The target is an exotoxin from a Buttiauxella species: MSLCKSHLHALFYFFSFSACATTKYIDMNLYGVLIAPPVCTIPGNSIIYVDLGDKILNSRINGLNYLTDFSIPLSCTGSPAGVNMSINGTEASFGNKVLKASKDGLGVRFIRNGASQPINSWFAVDYRQSVALQVAPVREAGSVISGGYFNATATVTLQLP

The starting binder is a nanobody, numbered sequentially along its chain: QVQLQESGGGLVQAGGSLTLSCAVSGLASSIILAGWFRQAPGKEREFVAAIIVKPGITYYTDSVKGRFTISRDNAKNTVFLQMNSLKPEDTAVYYCAATTPKVLFGMDTEGMYSYWGQGTQVTVSS

Backbone model:
Amino acid sequence: MSLCKSHLHALFYFFSFSACATTKYIDMNLYGVLIAPPVCTIPGNSIIYVDLGDKILNSRINGLNYLTDFSIPLSCTGSPAGVNMSINGTEASFGNKVLKASKDGLGVRFIRNGASQPINSWFAVDYRQSVALQVAPVREAGSVISGGYFNATATVTLQLP
Amino acid sequence: QVQLQESGGGLVQAGGSLTLSCAVSGLASSIILAGWFRQAPGKEREFVAAIIVKPGITYYTDSVKGRFTISRDNAKNTVFLQMNSLKPEDTAVYYCAATTPKVLFGMDTEGMYSYWGQGTQVTVSS
């Protein structure tokens, strides 16, 4: 630290003022934050199991009856720019990307935001809220589903764009 | 209402075996999923195994795969956990749990299970 001194001299018409400036090192702490990439997970396993039971009537299997609600919670670290979800499974042979169920000619239709949600297809989700979904059984036109227990299985995957 | 009662717990030496039973009463036919959870002293309760009642699909936590087997006797409304090659780390209170919702998601998550037993103690000595 430097000190400056000056003295007033009486024989001169000007004044020298001593400003004692102390030069002080200011400690600068440079730091960075290593930000881990965002990670999104589904609490629990990723498996959806649909139990349609053994009492559904063929005449009422139309993709609208026997509607059942469920939701998929998400847990994310960081602030991802977006999250995509896909419901994956075996497609029913009669089309429109519905999930194949345990009986020939029987499928499961997924519904999101009031519209059919194709399986094996990516859709954007708001990771701050649980994803609300519905399912309903659907059958191939003209088919008669044999009696017995009806079920279906799918998985859920997440992707950060 | 569904009621669950565990039995078959006890003291066993490491490398030994135990079979836990879970008797299901009340609306037993409405059960879609049954499972076993365990809580070691000072730890959170953790998932062990689950069975989807029909068609009998099973799930296990990694630490018990190949050693534990979950099964169900449909005629007796009883869920079993066969525990082989027991280790001291398997010491815990074991809880039977079950649920009835038609759509199952997160089958290893406590929140999916609506009905719980009171627990049975399993102690594995060195």
């Amino acid at each position: 630290m430097s000190l400056c001194k000056s003295h007033l001299h009486a024989l001169f018409y000007f004044f020298s003022f001593s400003a004692c400036a102390t030069t002080k090192y200011i400690d600068m702490n440079l730091y960075g934050v290593l930000i881990a990439p965002p990670v999104c997970t589904i609490p629990g396993n990723s498996i959806i199991y649909v139990d349609l039971g053994d009492k559904i009537l063929n005449s009422r299997i139309n993709g609208l009856n026997y509607l059942t609600d469920f939701s998929i919670p998400l847990s994310c670290t960081g602030s991802p720019a977006g999250v995509n979800m896909s419901i994956n499974g075996t497609e029913a042979s009669f089309g429109n990307k519905v999930l194949k169920a345990s009986k020939d000619g029987l499928g499961v239709r997924f519904i999101r935001n009031g519209a059919s949600q194709p399986i094996n297809s990516w859709f954007a989700v708001d990771y701050r809220q649980s994803v609300a979904l519905q399912v309903a059984p659907v059958r191939e036109a003209g088919s008669v589903i044999s009696g017995g227990y009806f079920n279906a299985t799918a998985t859920v995957t997440l992707q950060l764009p | 209402q569904v009621q669950l009662q565990e039995s078959g717990g006890g003291l066993v030496q490491a490398g030994g075996s135990l079979t836990l039973s879970c008797a299901v009463s009340g609306l037993a036919s409405s059960i879609i999923l049954a499972g076993w959870f365990r809580q070691a002293p000072g730890k959170e309760r953790e998932f062990v195994a689950a069975i989807i009642v029909k068609p009998g699909i099973t799930y296990y936590t990694d630490s018990v795969k190949g050693r534990f087997t979950i099964s169900r006797d449909n005629a007796k409304n009883t869920v079993f956990l066969q525990m082989n090659s027991l280790k001291p780390e398997d010491t815990a209170v074991y809880y039977c749990a079950a649920t009835t919702p038609k759509v199952l998601f997160g089958m290893d998550t406590e929140g999916m299970y609506s009905y719980w037993g009171q627990g049975t103690q399993v102690t594995v000595s060195s």

All structures and binding outcomes here come from prediction, and none has been measured.

## Mutant 1: I32->L, F105->L

Binder I32, in CDR1, rests against target D51. F105, in CDR3, lies on a largely hydrophobic target patch that includes I42, I47, I48 and I72. The predicted verdict is a greatly impaired binder, with no reliable placement on the target. Leucine may fit the patch poorly, but either substitution could be responsible.

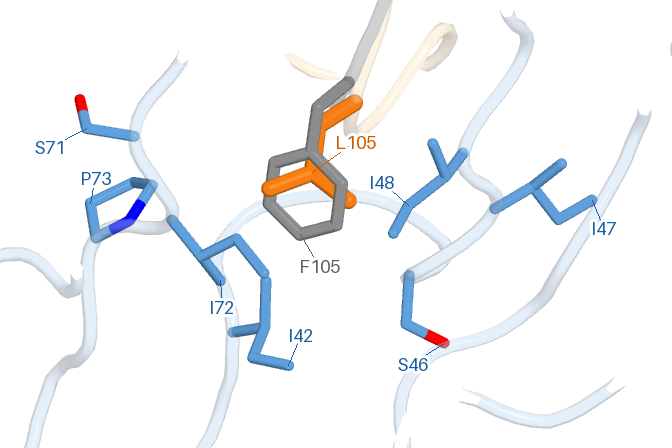
F105->L near target I42, I48 and I72, with the old side chain gray, the new one orange and target residues blue. Here and below, any dashes link polar atoms that lie close in one sampled model; the description keeps to bonds found in a majority of the models.

## Mutant 2: M107->S

Binder M107, in CDR3, leans on target I47. The serine form is predicted to grip less tightly than the starting design. S107 hydrogen-bonds to target N45, which apparently does not repay the lost hydrophobic contact.

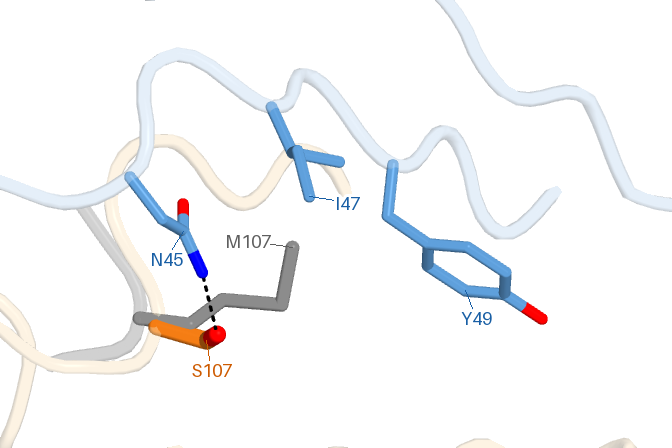
M107->S beside target N45, I47 and Y49.

## Mutant 3: I57->T

Binder I57, in CDR2, has no consistent target contact. If tested, this mutant is expected to fall behind the starting design. No dependable complex emerges, and the contacts do not explain why.

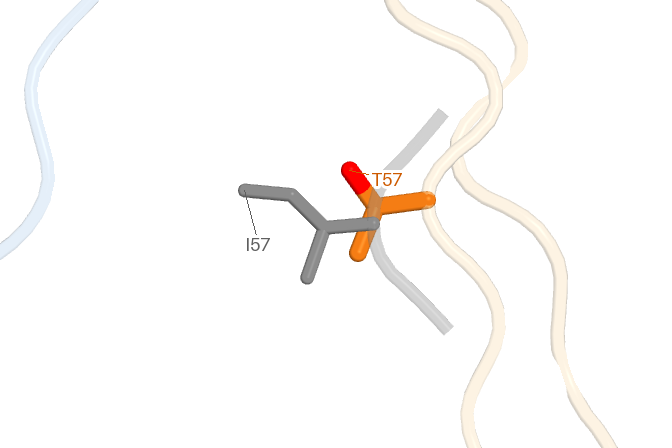
I57->T, with no target residue close enough to draw.

## Mutant 4: F105->R, D108->S

Binder F105 covers the hydrophobic patch, while D108 touches the target loop at G44 and N45, hydrogen-bonding to the N45 backbone. The computed verdict is a severely impaired binder. Its placement is uncertain, plausibly because charged arginine is costly to bury among isoleucines, though D108->S may contribute.

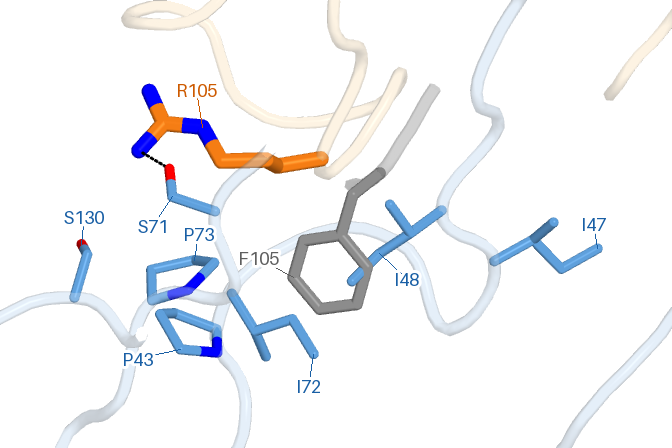
F105->R near target I47, I48 and I72.

## Mutant 5: G106->Y

Binder G106, in CDR3, grazes target P43, G44, N45 and I47. The tyrosine form is predicted to grip far less tightly than the starting design. It finds no convincing pose, suggesting that this spot lacks room for a ring or needs glycine's backbone freedom.

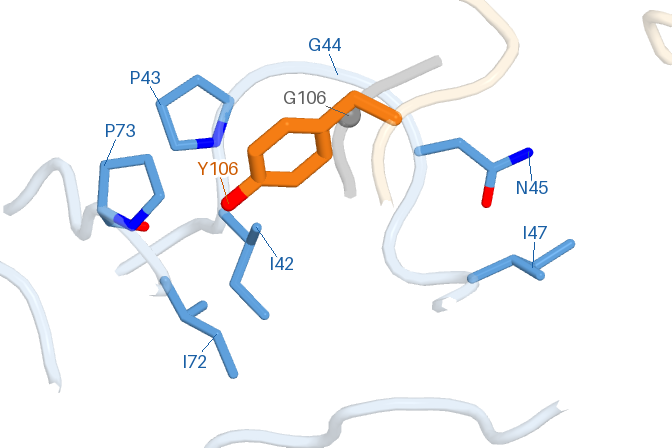
G106->Y beside target P43, G44, N45 and I47.

## Mutant 6: I52->M, L104->W, F105->S

Binder I52 (CDR2) and L104 (CDR3) both touch target Y49, with L104 also pairing backbone to backbone, and F105 occupies the hydrophobic patch. This mutant is expected to finish far behind the starting design. No trustworthy pose results. Serine probably leaves the patch poorly covered, but the other substitutions could also disturb the fit.

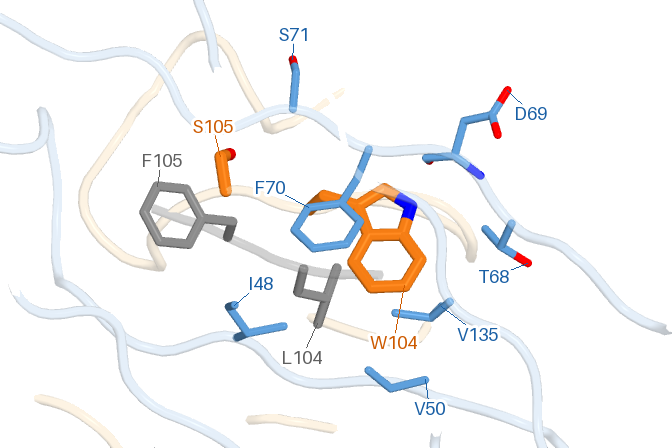
F105->S and L104->W laid onto the earlier design's pose, near target I48, V50 and F70.

## Mutant 7: P55->V, K102->R

Binder P55, in CDR2, touches target Y49. K102, in CDR3, lies against target strand residue D51, and their backbones share a hydrogen bond. The predicted verdict is a greatly improved binder, making this the best design so far.

R102 keeps those contacts and adds a salt bridge to D51. V55 touches target Y149 instead of Y49, and binder K54 loses a backbone hydrogen bond to Y49. Arginine's broad charged tip suits a carboxylate and may explain the gain, but neither substitution is tried alone. Both are carried forward.

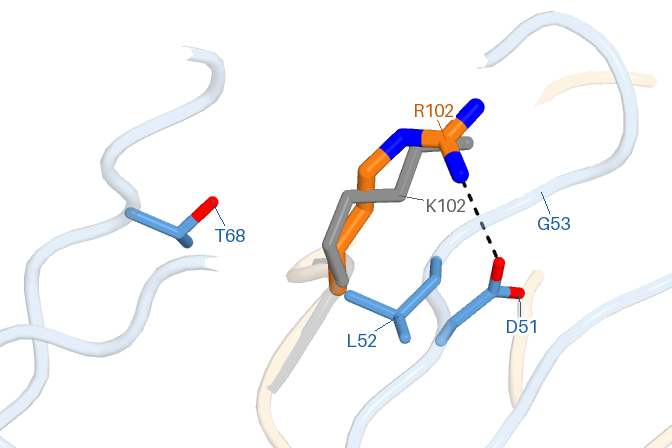
K102->R near target D51 and T68.

## Mutant 8: L104->M, F105->S, D108->N

Binder L104 pairs with target Y49, F105 fills the hydrophobic patch, and D108 meets target G44 and N45. This form is predicted to grip far less tightly than the best design so far. It cannot be placed reliably. Polar serine at 105 is again a suspect, although again it has company.

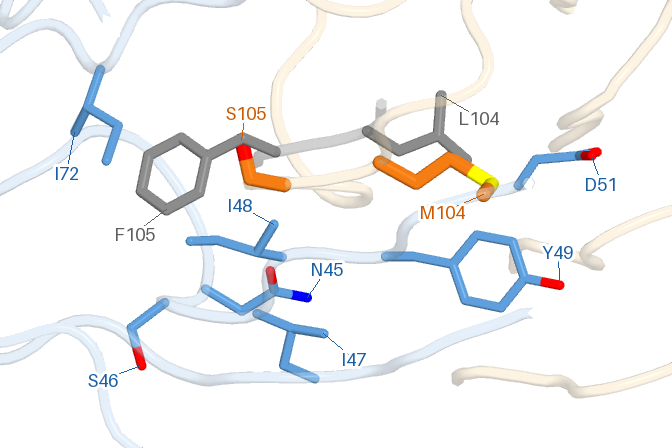
F105->S and L104->M laid onto the earlier design's pose, near target I48, Y49 and I72.

## Mutant 9: V55->R, R102->T, D108->L

Binder V55 touches target Y149, R102 forms the salt bridge to target D51, and D108 bonds to the target's N45 backbone. In a test, this mutant is expected to trail the best design so far.

R55 reaches target Y49, Y149 and N151, hydrogen-bonding to the last. T102 keeps the backbone bond and adds target T68 but loses the salt bridge, while L108 touches the loop without a hydrogen bond. The lost polar interactions may outweigh the new contacts.

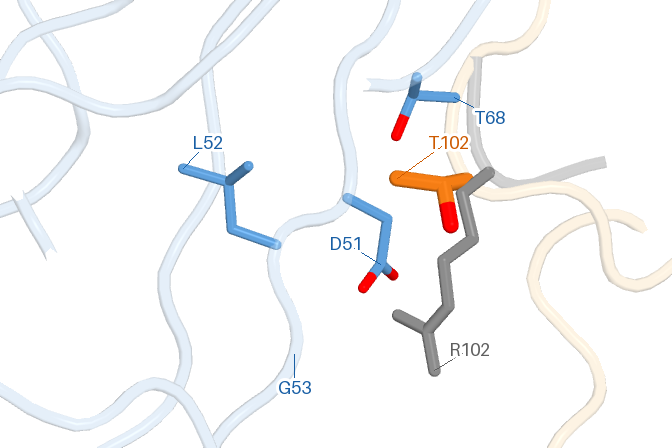
R102->T near target D51 and T68.

## Mutant 10: K54->V, Y59->I

In the binder's CDR2, K54 rests on target Y149 and Y59 on target I47. The modelled verdict is a greatly impaired binder. V54 still meets Y149 and binder V55 picks up target Y49, but I59 leaves I47 and only brushes target N45. Losing the aromatic cover on I47 is a plausible cause, as is removing lysine's charge.

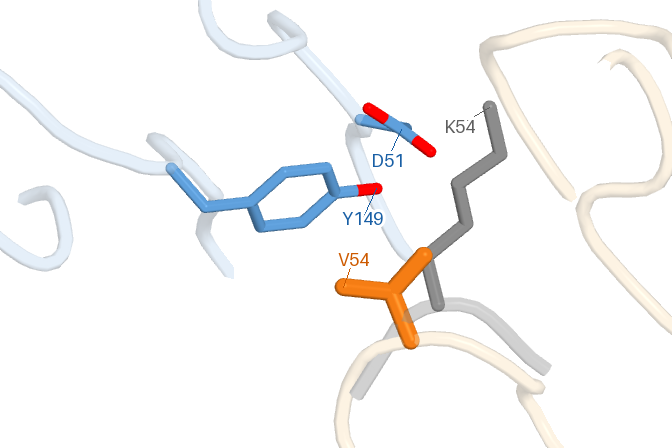
K54->V near target D51 and Y149.

## Mutant 11: I57->T, D108->K

Binder I57 now skims target Y49, while D108 contacts target G44 and N45. This form is predicted to grip about as tightly as the best design so far, and is not kept.

T57 makes no lasting contact, K108 lies against G44 and N45, and binder M107 gains a backbone hydrogen bond to N45. Position 108 therefore seems not to need a negative charge. Lysine might even offset a cost of I57->T, which hurts the starting design.

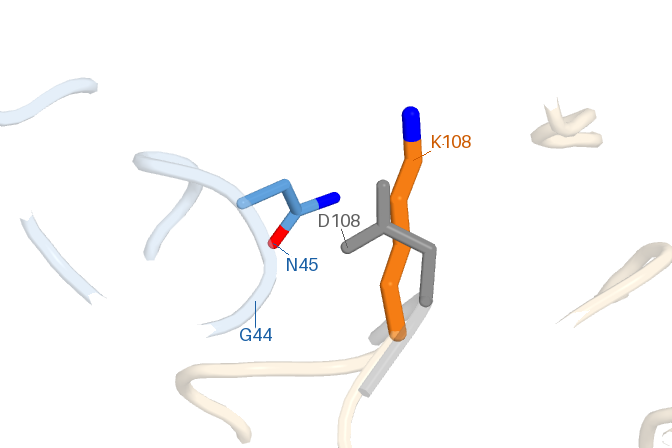
D108->K beside target G44 and N45.

## Mutant 12: V55->R, G106->P

Binder V55 touches target Y149, and G106 sits lightly against the target loop around G44. This mutant is expected to land far behind the best design so far. Its pose is unresolved. Since mutant 9 still docks with R55, suspicion falls on proline, which restricts the backbone where glycine leaves it free.

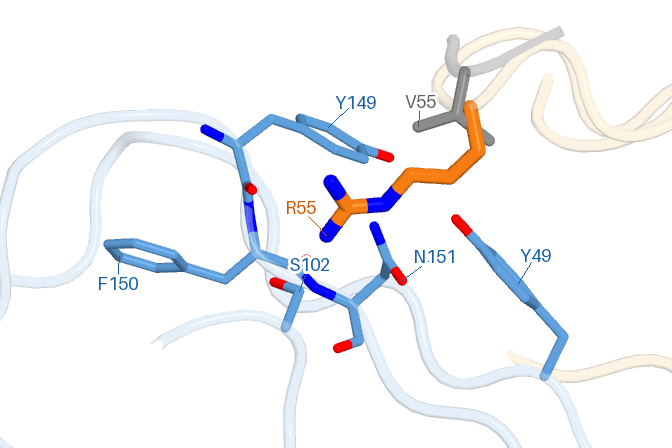
V55->R laid onto the earlier design's pose, near target Y49, Y149 and N151.

## Mutant 13: T100->R, F105->V, D108->K

In the binder's CDR3, T100 has no regular target partner, F105 spans the hydrophobic patch, and D108 meets target G44 and N45. The predicted verdict is an improved binder, and all three substitutions are carried forward.

R100 also lacks a steady partner. V105 covers a smaller area, on target I48, F70 and I72, so an aromatic ring appears dispensable. K108 rests on G44 and N45, binder M107 gains a backbone bond to N45, and binder V55 adds target Y49. Branched, hydrophobic valine may suit these target strands, but the credit cannot be divided.

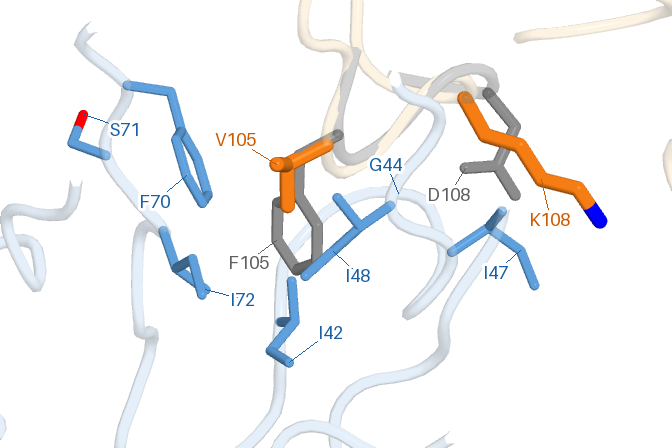
F105->V and D108->K near target G44, I48, F70 and I72.

## Mutant 14: R102->Y

Binder R102 holds target D51 through packing, a backbone hydrogen bond and a salt bridge. The tyrosine form is predicted to grip far less tightly than the best design so far.

Y102 keeps the backbone bond but leans on target T68, and binder T109 loses touch with target P43. As a lone substitution, this is the clearest evidence that a positive charge beside D51 matters.

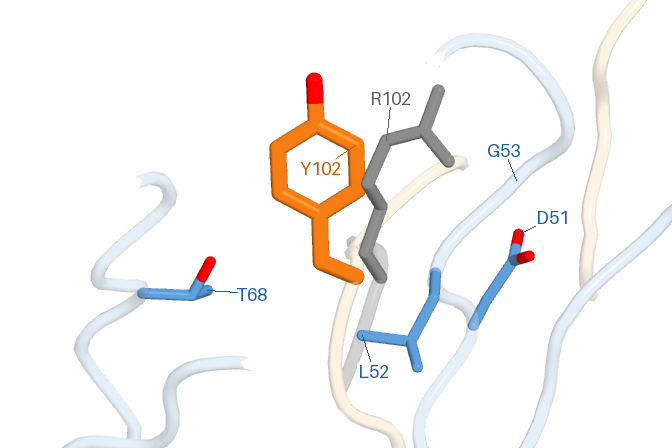
R102->Y near target D51 and T68.

## Mutant 15: P101->S

Binder P101, in CDR3, makes no persistent target contact. If tested, this mutant is expected to come out ahead of the best design so far, so the serine is kept.

S101 makes no persistent contact either, and binder R102 stops packing against target D51, so the contacts do not explain the gain. Removing proline may let the loop relax.

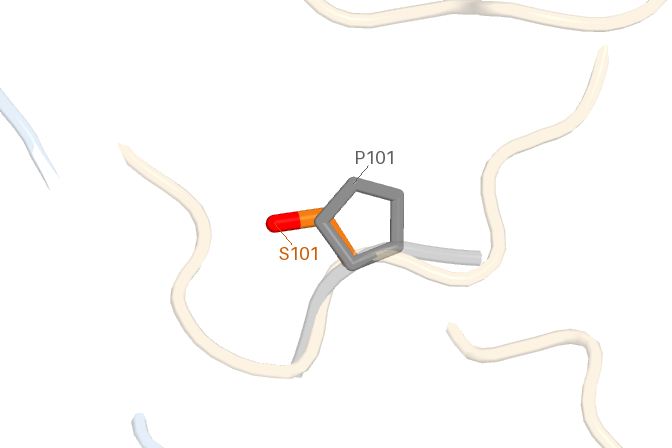
P101->S, with no target residue near enough to show.

## Mutant 16: K54->R, T109->S

Binder K54 lies against target Y149, and T109, in CDR3, against target P43. The computed verdict is a severely impaired binder, so neither substitution is kept. With no reliable pose, it is unclear which of these seemingly mild changes does the damage.

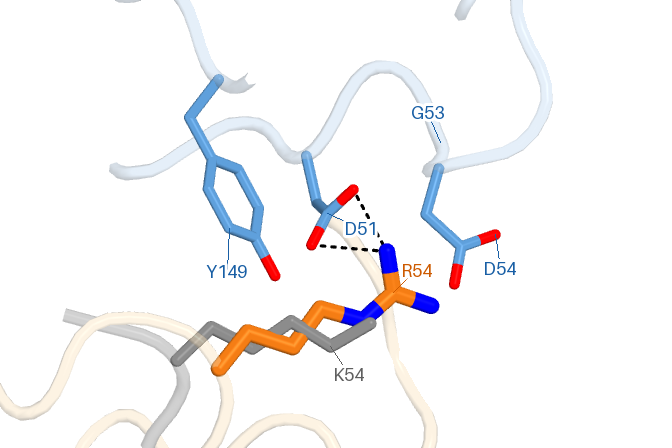
K54->R near target D51, D54 and Y149.

## What the predictions favor

The best design overall is mutant 15, predicted to bind far better than the start. It carries P55->V, T100->R, P101->S, K102->R, F105->V and D108->K: QVQLQESGGGLVQAGGSLTLSCAVSGLASSIILAGWFRQAPGKEREFVAAIIVKVGITYYTDSVKGRFTISRDNAKNTVFLQMNSLKPEDTAVYYCAATRSRVLVGMKTEGMYSYWGQGTQVTVSS

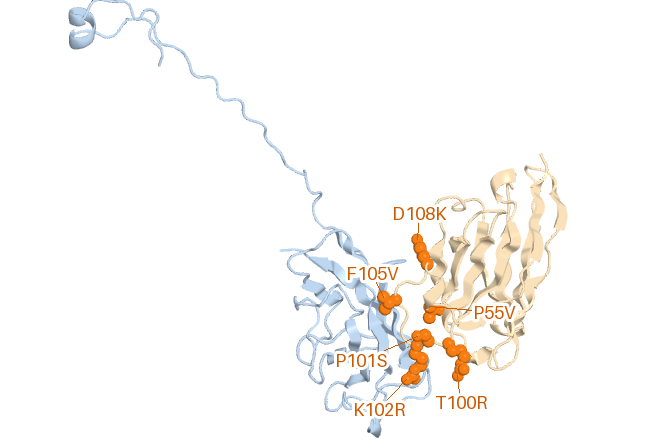
The final complex, with the target pale blue, the binder pale orange and side chains that differ from the start as orange spheres.

The predictions favor a CDR3 that pairs with a target strand, with binder positions 102 and 104 bonding to the backbones of target D51 and Y49. Arginine is favored at 102, although its salt bridge is not evident in the final model. Binder 103, 105 and 107 carry hydrophobic side chains to target F70, I48, I72 and I47. Valine or phenylalanine serves at 105, glycine is favored at 106, serine beats proline at 101, and 108 accepts lysine. In CDR2, binder I52, K54, V55 and Y59 cover target Y49, Y149 and I47.

The same predictions argue against uncharged residues at binder 102, bulky or rigid ones at 106, and serine at 107. They also discourage serine, arginine and possibly leucine at 105, and replacing K54, Y59 or T109, though those warnings rest on combined substitutions.